The starting design was a helical minibinder of 69 residues, set against a DUF2383 domain-containing protein from Alteromonadaceae.

Target: MSAANYPSDNISYLINVLQSGITFYNDAIKAVSCNSTRALFSRILREKQQACNDLMPYANQQSDFTETSLLFEARKLYTHVVSMLSADSEQVFVDQLVALESRVLKQFDDALNEKQSQSCALLLRKIRTRMQQCYDELLSLKQARTRLLKDRA

Starting design: SRRVRRAMRILRRGVERLARRVRPGSRSERILRRMLSIFDRSDAIESEDDRAEILALHARGIAVLAAAA

Backbone model:
């Protein structure tokens, strides 16, 4: 039944959140010098691009995808301010990206708590699993950097 | 929530005053103007948690800018 896909405001908001994250990761890639960290950020960015493409058919076509991401804009602005003045700008980006991904996971949980078609719910759970993996990798990076700083003290 | 909205209004007025005092066209002015834009749009946000987090981020950002001056 071709009409089983029902647009949802929560899906449009998820796309806004993912697109805001993509712009954040682009800035982060330019700001960090470590090749392995840039590679991780690039992988996460690509995961988010694919998630946006997969979710687009479920989105309300009248939605303004940029309208509801003010928190992420505020976080990005804060990150740029602090990183300009910080001795360790990479740590600032890592810390803020961990906070960003935690919020992304919450947004997927909120969307799954709403009524969704079966196909949309399956897609949301698949993408949520990928975003959880991204979060776990970032948290591991943050913890590894923290241990290195303690060892040099 | 009434306390968060009041704190946002006070902080917004402070940001506005600081933006008028910095050099026109400077990076600091651009940052402060973006903060004002986010404040003006944040009243439409339904989530009190999001508004509170925006307030915290702005307050921390302003403190960092002020310390650098």
């Amino acid at each position: 039944m071709s009409a089983a896909n029902y647009p949802s405001d929560n899906i449009s908001y998820l796309i806004n959140v993912l697109q805001s994250g993509i712009t954040f990761y682009n800035d982060a890639i330019k700001a960090v010098s470590c090749n392995s960290t840039r590679a991780l950020f690039s992988r996460i960015l690509r995961e988010k691009q694919q998630a946006c493409n997969d979710l687009m058919p479920y989105a309300n076509q009248q939605s303004d995808f940029t309208e509801t991401s003010l928190l992420f804009e505020a976080r990005k602005l804060y990150t740029h301010v602090v990183s300009m003045l910080s001795a360790d700008s990479e740590q600032v980006f890592v810390d803020q990206l961990v906070a960003l991904e935690s919020r992304v996971l919450k947004q997927f949980d909120d969307a799954l708590n709403e009524k969704q078609s079966q196909s949309c719910a399956l897609l949301l759970r698949k993408i949520r699993t990928r975003m959880q993996q991204c979060y776990d990798e970032l948290l591991s990076l943050k913890q590894a950097r923290t241990r290195l700083l303690k060892d040099r003290a | 929530s009434r306390r968060v909205r009041r704190a946002m209004r006070i902080l917004r007025r402070g940001v506005e005053r600081l933006a008028r005092r910095v050099r026109p066209g400077s990076r600091s002015e651009r940052i402060l103007r973006r903060m004002l834009s986010i404040f003006d749009r944040s009243d439409a946000i339904e989530s009190e948690d999001d508004r509170a987090e925006i307030l915290a981020l702005h307050a921390r950002g302003i403190a960092v800018l002020a310390a650098a001056a």

The structures and outcomes described here were all predicted by computation, and none was measured.

The binder laid its second and third helices along a mostly nonpolar, helical face of the target. From helix 2, Ile31, Arg34, Met35, Ile38 and Ile45 covered the target's Val81, Leu77, Ala74 and Leu70. From helix 3, Ile54, Leu57, Val64 and Ala68 followed the target from Leu70 past Tyr78 to Leu85. Three salt bridges flanked this surface, joining the binder's Arg41, Asp50 and Glu53 to the target's Glu73, Arg103 and Arg75, respectively.

The first design, with leucine in place of Ile45 and tyrosine in place of His58, was a poorer predicted binder than the start. The new side chains met the same target residues as the old, Leu70 and Ala74. The binder's Leu65 reached the target's Leu85 while Arg60 left Tyr78, so the helices may have shifted slightly, though neither mutation could be singled out.

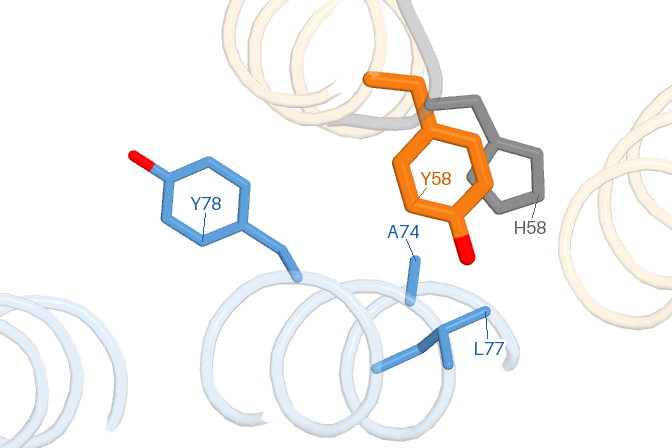
Tyrosine in place of His58 near the target's Ala74, Leu77 and Tyr78, with the old side chain gray, the new one orange and target residues blue. The close-ups each come from a single predicted structure, whose polar contacts are dashed; the description keeps to bonds found in a majority of the models.

Tyrosine in place of Leu57, with methionine in place of Ala68, came out far behind in the prediction. Leu57 had nestled among the target's Ala74, Arg75 and Tyr78, and Ala68 against Leu85. Both replacements were larger and might have crowded the interface, but no reliable binding arrangement emerged to show it.

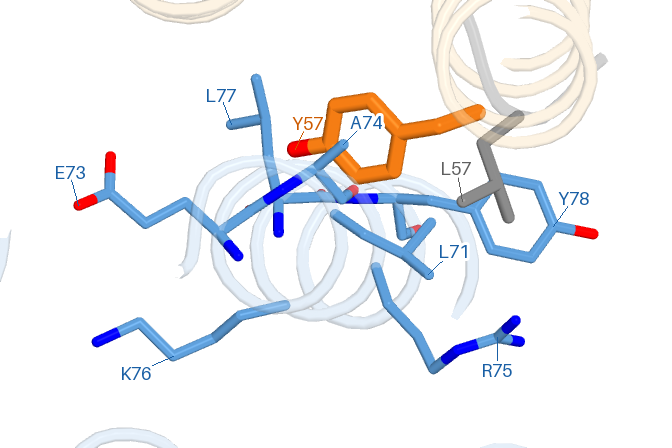
Tyrosine in place of Leu57, overlaid on the earlier pose near the target's Ala74, Arg75 and Tyr78.

Next came isoleucine in place of Arg34, leucine in place of Ile38 and lysine in place of Arg41, giving a much poorer predicted binder. Its placement was uncertain. The original trio had covered the target's Leu70, Glu73, Ala74 and Leu77, and even conservative changes could have upset that fit or the bridge to Glu73.

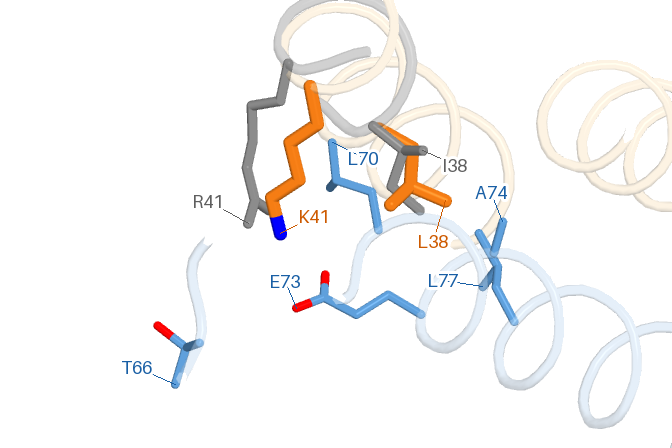
Leucine in place of Ile38 and lysine in place of Arg41, overlaid on the earlier pose near the target's Leu70, Glu73 and Ala74.

With aspartate in place of Ser47, the design fell behind in the prediction. Neither side chain at this binder loop position made a lasting contact with the target, so the contacts offered no explanation.

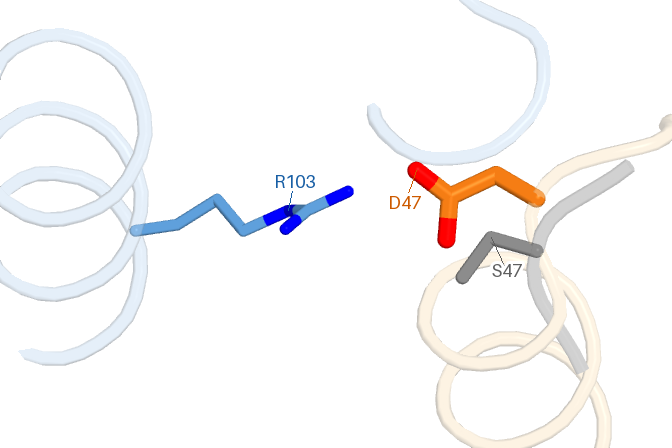
Aspartate in place of Ser47, shown with the target's Arg103.

Lysine in place of Arg27, together with asparagine in place of both Arg34 and Arg60, made a far poorer predicted binder. The three arginines had leaned on the target's Met84, Leu77 and Tyr78, respectively. Arginine's long stem can cover nonpolar surface that asparagine cannot reach, which may be why the design found no dependable position.

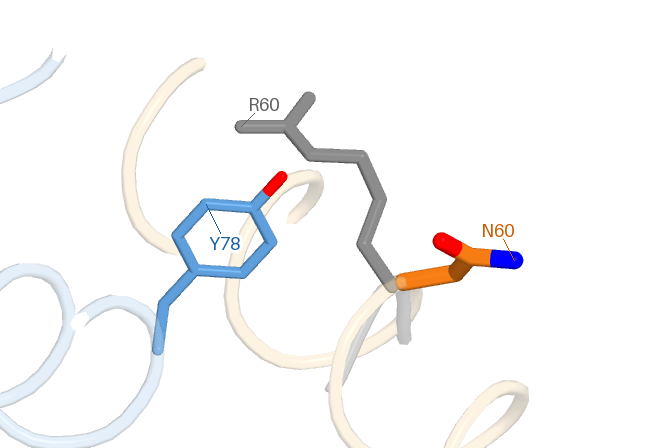
Asparagine in place of Arg60, shown with the target's Tyr78.

Aspartate in place of His58 and leucine in place of Gly61 came out ahead in the prediction. Gly61 had only grazed the target's Tyr78 and Val81, whereas leucine engaged both and Leu77 as well. Asp58 gave up the histidine's contact with Ala74, and the binder's Met35, Ile38 and Leu65 each lost a contact. Filling the space over the glycine seemed the likelier benefit, although the mutations were not separated. This became the current lead.

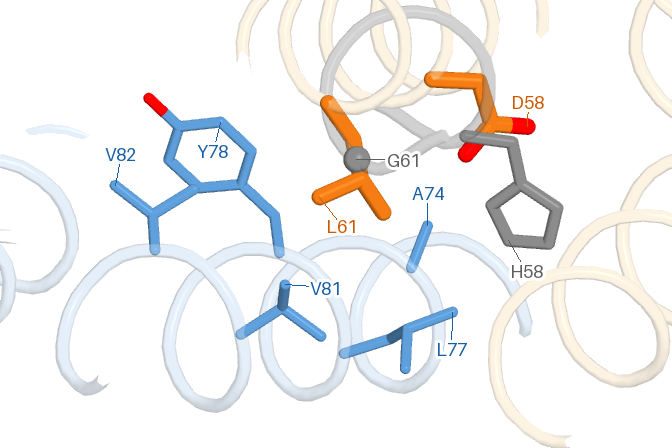
Leucine in place of Gly61 and aspartate in place of His58, near the target's Ala74, Leu77, Tyr78 and Val81.

On that background, leucine in place of Ala68 gave a much poorer predicted binder. The alanine had just brushed the target's Leu85, but the binder now sat differently, with Leu68 against Leu71 at the other end of the site. The loss therefore probably reflected the whole rearrangement more than one local contact.

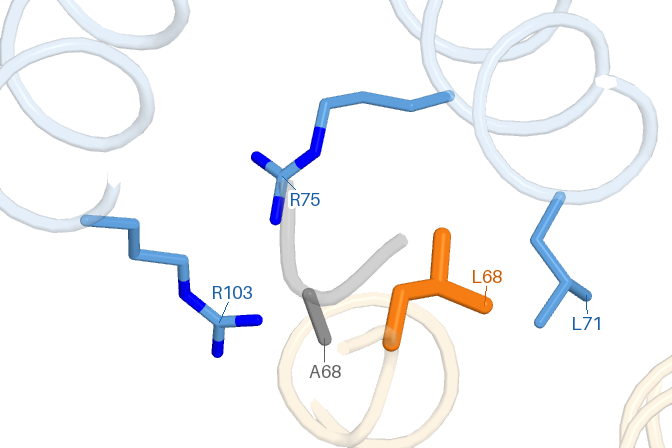
Leucine in place of Ala68 near the target's Leu71, Arg75 and Arg103, with the old binder overlaid on the new pose.

Threonine in place of Ile45 produced a better predicted binder. Threonine scarcely reached the target's Leu70, which isoleucine had covered, but the binder's Ser42 moved against that leucine and Glu46 hydrogen-bonded to its backbone. Ile38 regained the target's Glu73, while Arg27 loosened from Met84 and Glu53 lost a bridge to Arg103. The smaller side chain perhaps let the end of helix 2 settle closer. Thr45 was carried forward.

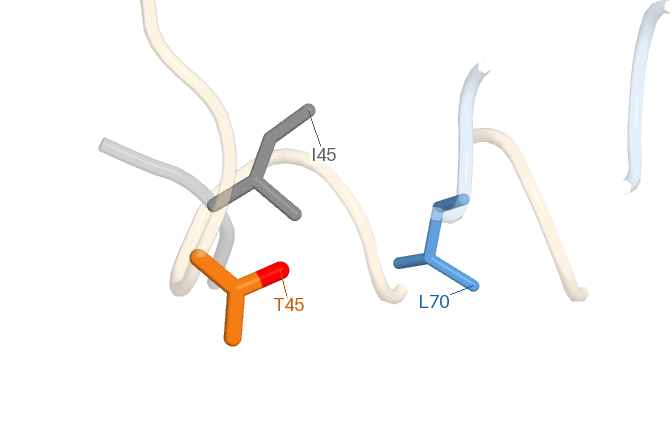
Threonine in place of Ile45, beside the target's Leu70.

A design carrying valine in place of Leu61 and serine in place of Ala68 trailed the current lead by a wide margin in the prediction. It had no trustworthy placement. Valine may have been too short to span the target's Leu77, Tyr78 and Val81, and serine added polarity where alanine had faced Leu85.

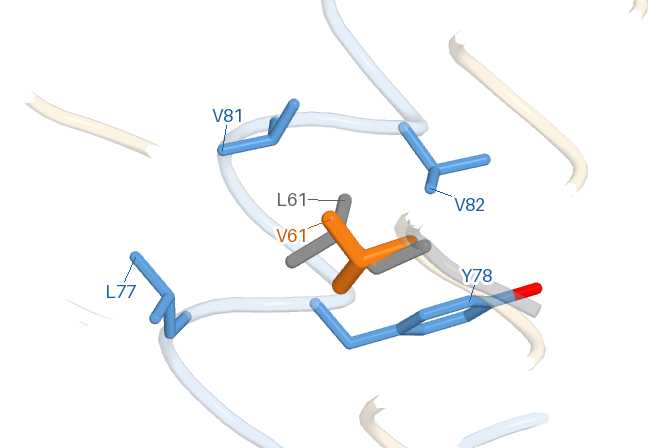
Valine in place of Leu61, overlaid on the earlier pose near the target's Leu77, Tyr78 and Val81.

Combining alanine in place of Val15, glutamate in place of Arg27 and aspartate in place of Ser47 yielded a poorer predicted binder. In its altered pose, Ala15 of helix 1 came lightly against the target's Leu77, which valine had not contacted. Glu27 lost the arginine's faint touch on Met84, and position 47 still had no steady partner.

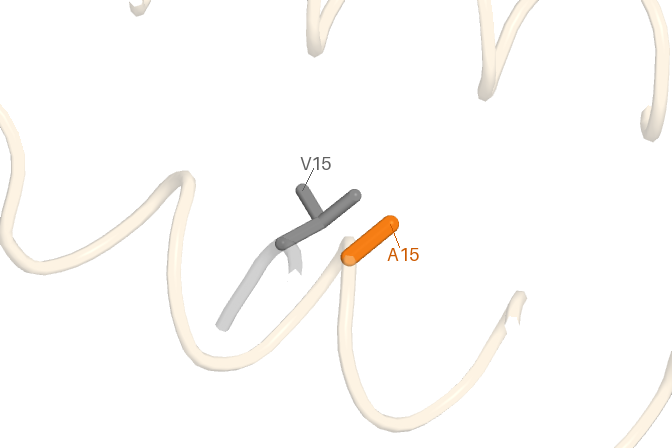
Alanine in place of Val15, with the old binder overlaid on the new pose and no target residue close enough to draw.

Aspartate in place of Ser47, now alone on the current lead, came out far behind in the prediction. This time it bridged to the target's Lys106, and the binder's Glu53 paired with Arg103. However, Ser42 and Glu46 both left the target's Leu70, and the backbone hydrogen bond went too. The new salt bridges apparently did not make up for that loss, although aspartate had also been unfavorable here before those contacts existed.

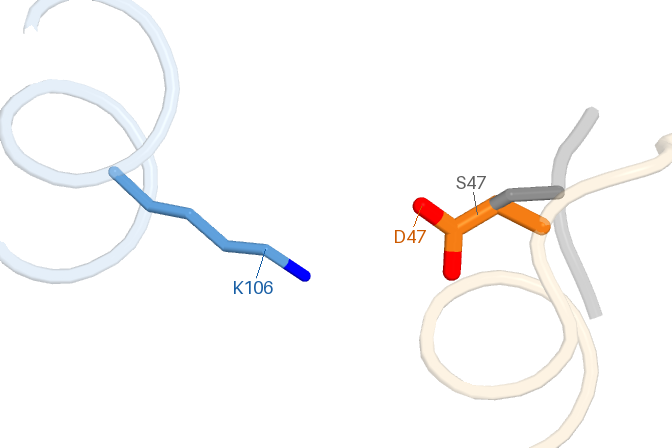
Aspartate in place of Ser47, shown with the target's Lys106.

Glutamate in place of Arg27, by itself, was a poorer predicted binder. The slight contact with the target's Met84 vanished and the binder changed pose, as in the earlier design containing this mutation. So small a contact hardly explained that, and the charge reversal may have mattered more.

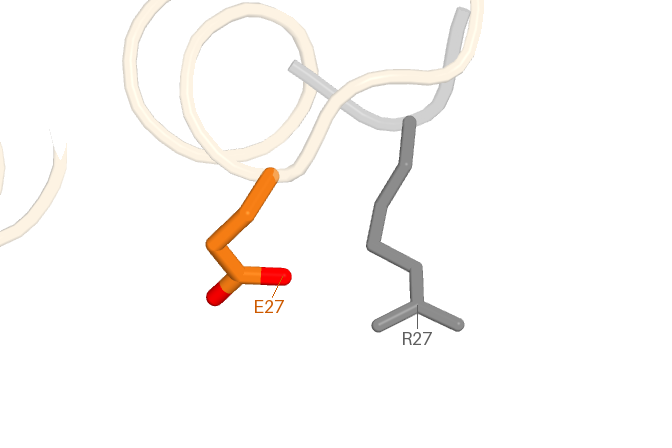
Glutamate in place of Arg27, with the old binder overlaid on the new pose and no target residue within drawing range.

Alanine in place of Val15, serine in place of Glu29 and leucine in place of Ala68 together came out ahead in the prediction. Positions 15 and 29 made no steady target contact before or after. Leu68 now rested properly on the target's Leu85, and the binder's Arg60 hydrogen-bonded to Tyr78, while Glu46 lost its hydrogen bond and Val64 left Val82. Since Leu68 had fared badly on an earlier lead, its value seemed to depend on the surrounding sequence. All three mutations entered the current lead.

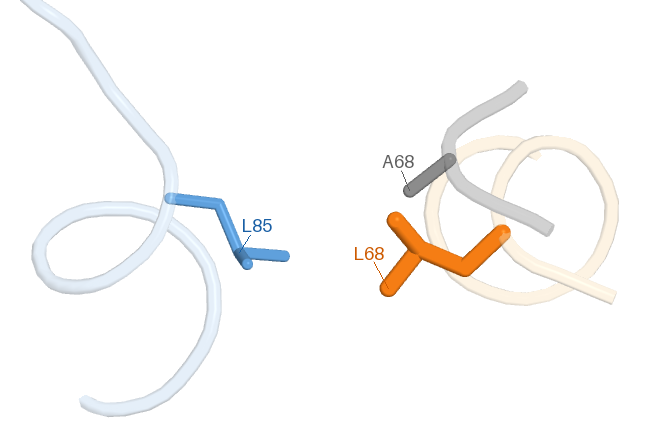
Leucine in place of Ala68, beside the target's Leu85.

Lysine in place of Asp50 with isoleucine in place of Arg60 made a much poorer predicted binder. No convincing complex formed. Asp50 had touched the target's Leu71 and paired with Arg103, which lysine would be expected to repel, and isoleucine could not supply Arg60's hydrogen bond to Tyr78.

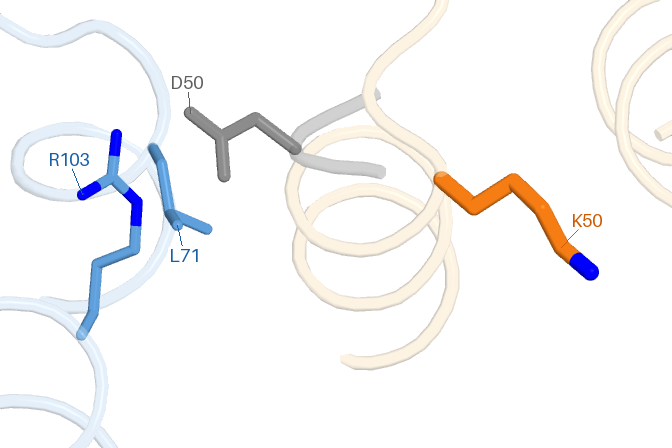
Lysine in place of Asp50, overlaid on the earlier pose near the target's Leu71 and Arg103.

The prediction put glutamine in place of Glu53, paired with methionine in place of Leu61, far behind. The pose was left unresolved. Glutamine removed the charge that had met the target's Arg75, and flexible methionine may have fitted Leu77 and Val81 less well than leucine.

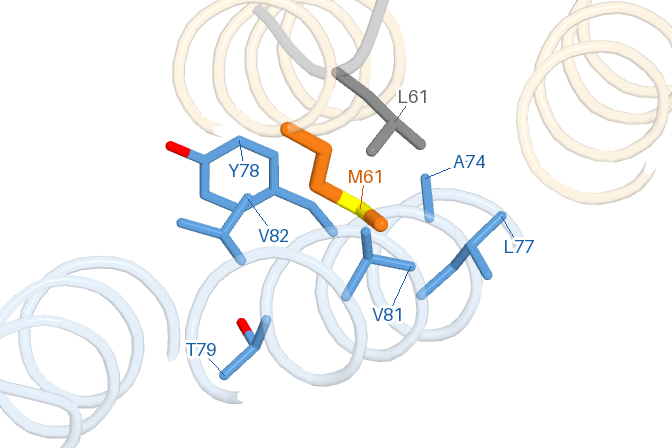
Methionine in place of Leu61, overlaid on the earlier pose near the target's Leu77, Tyr78 and Val81.

Phenylalanine in place of Ile38 was a far poorer predicted binder. Isoleucine had fitted against the target's Leu70, Glu73 and Ala74, and this one mutation was enough to leave the binder without a reliable seat. The site probably required a particular shape that the ring could not match.

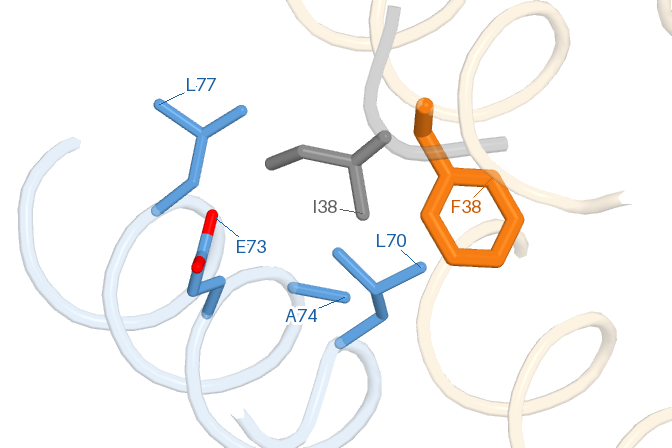
Phenylalanine in place of Ile38, overlaid on the earlier pose near the target's Leu70, Glu73 and Ala74.

Leucine in place of Ile38 and phenylalanine in place of Arg60 landed far behind in the prediction. Again the placement was doubtful. Leucine kept isoleucine's size but moved its branch, perhaps spoiling the fit over the target's Ala74, while phenylalanine gave up the hydrogen bond to Tyr78. Either could have been responsible.

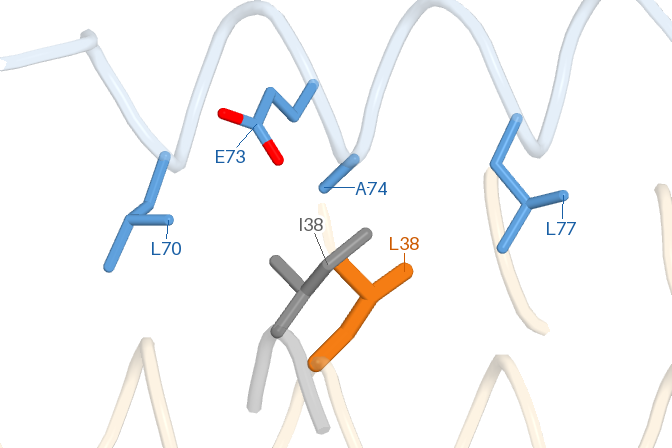
Leucine in place of Ile38, overlaid on the earlier pose near the target's Leu70, Glu73 and Ala74.

Another design had aspartate in place of Glu53, phenylalanine in place of Leu57 and serine in place of Leu61, and was a much poorer predicted binder. It shortened the acid reaching the target's Arg75, put a ring beside Ala74 and Tyr78, and withdrew nonpolar cover from Leu77 and Val81. With no firm pose, these effects could not be separated.

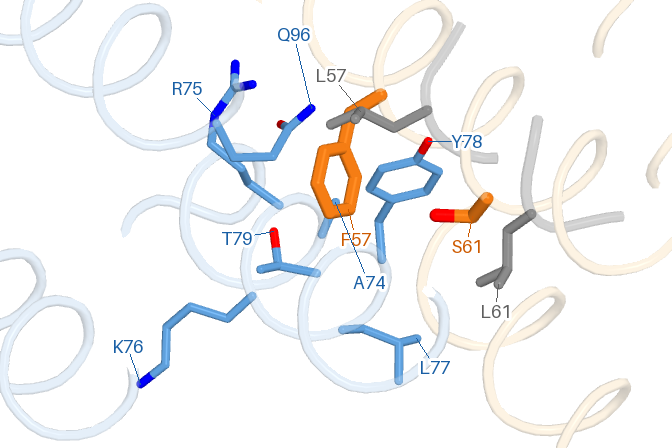
Phenylalanine in place of Leu57 and serine in place of Leu61, overlaid on the earlier pose near the target's Ala74, Arg75, Leu77 and Tyr78.

Lysine in place of Arg34, asparagine in place of Asp50 and isoleucine in place of Leu57 came out far behind in the prediction. This design also lacked a credible placement. In the current lead, Arg34 had bridged to the target's Glu73 while covering Leu77. Altering it, neutralizing the partner of Arg103 and reshaping the side chain beside Tyr78 may together have been too much.

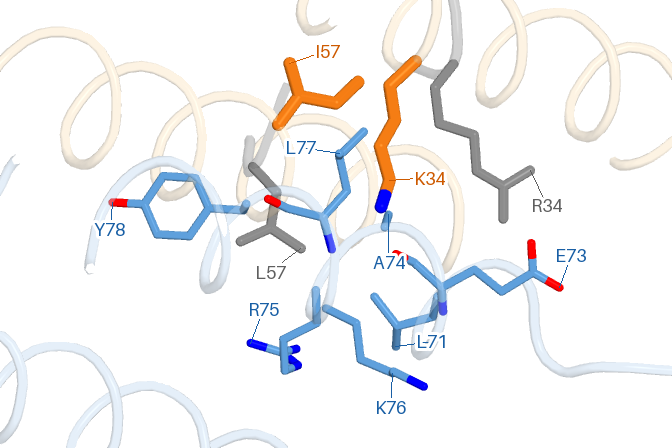
Isoleucine in place of Leu57 and lysine in place of Arg34, overlaid on the earlier pose near the target's Glu73, Ala74, Leu77 and Tyr78.

The best design overall was thus the lead carrying Ala15, Ser29, Thr45, Asp58, Leu61 and Leu68. It was a far better predicted binder than the start, with a confidently modelled interface.

Final design: SRRVRRAMRILRRGAERLARRVRPGSRSSRILRRMLSIFDRSDATESEDDRAEILALDARLIAVLAALA

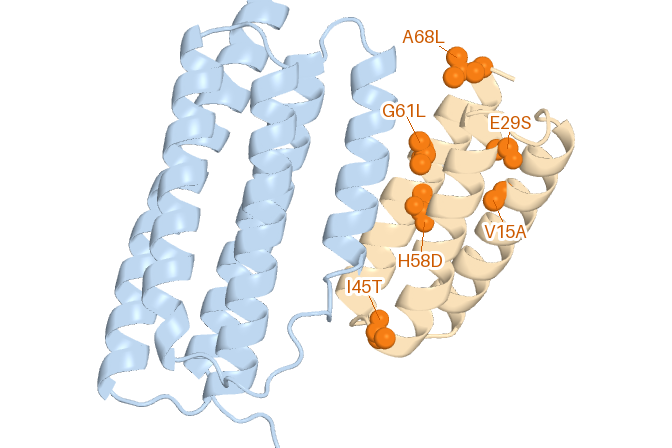
The whole final complex, with the target pale blue, the binder pale orange and side chains that differ from the start as orange spheres.

For this target, the predictions favored closely fitted aliphatic side chains along the nonpolar face. The binder's Ile38 and Ile54 covered the target's Leu70 and Ala74, Leu57 lay beside Tyr78, Leu61 spanned Leu77 and Val81, and Ile31 added to Val81. Leu68 reached Leu85, though only in a suitable background. At binder position 45, threonine was preferred to isoleucine, with Ser42 and Glu46 meeting the target's Leu70.

Around that core, the predictions favored complementary charges: binder arginines at 34 and 41 for the target's Glu73, Asp50 for Arg103 and Glu53 for Arg75, with Arg60 contacting Tyr78. They disfavored phenylalanine at binder position 38 and acids at 27 and 47, each tested alone. Designs that put rings at 57, shrank Leu61 or removed the bridging charges also fared poorly in the prediction, although those changes always came with other mutations.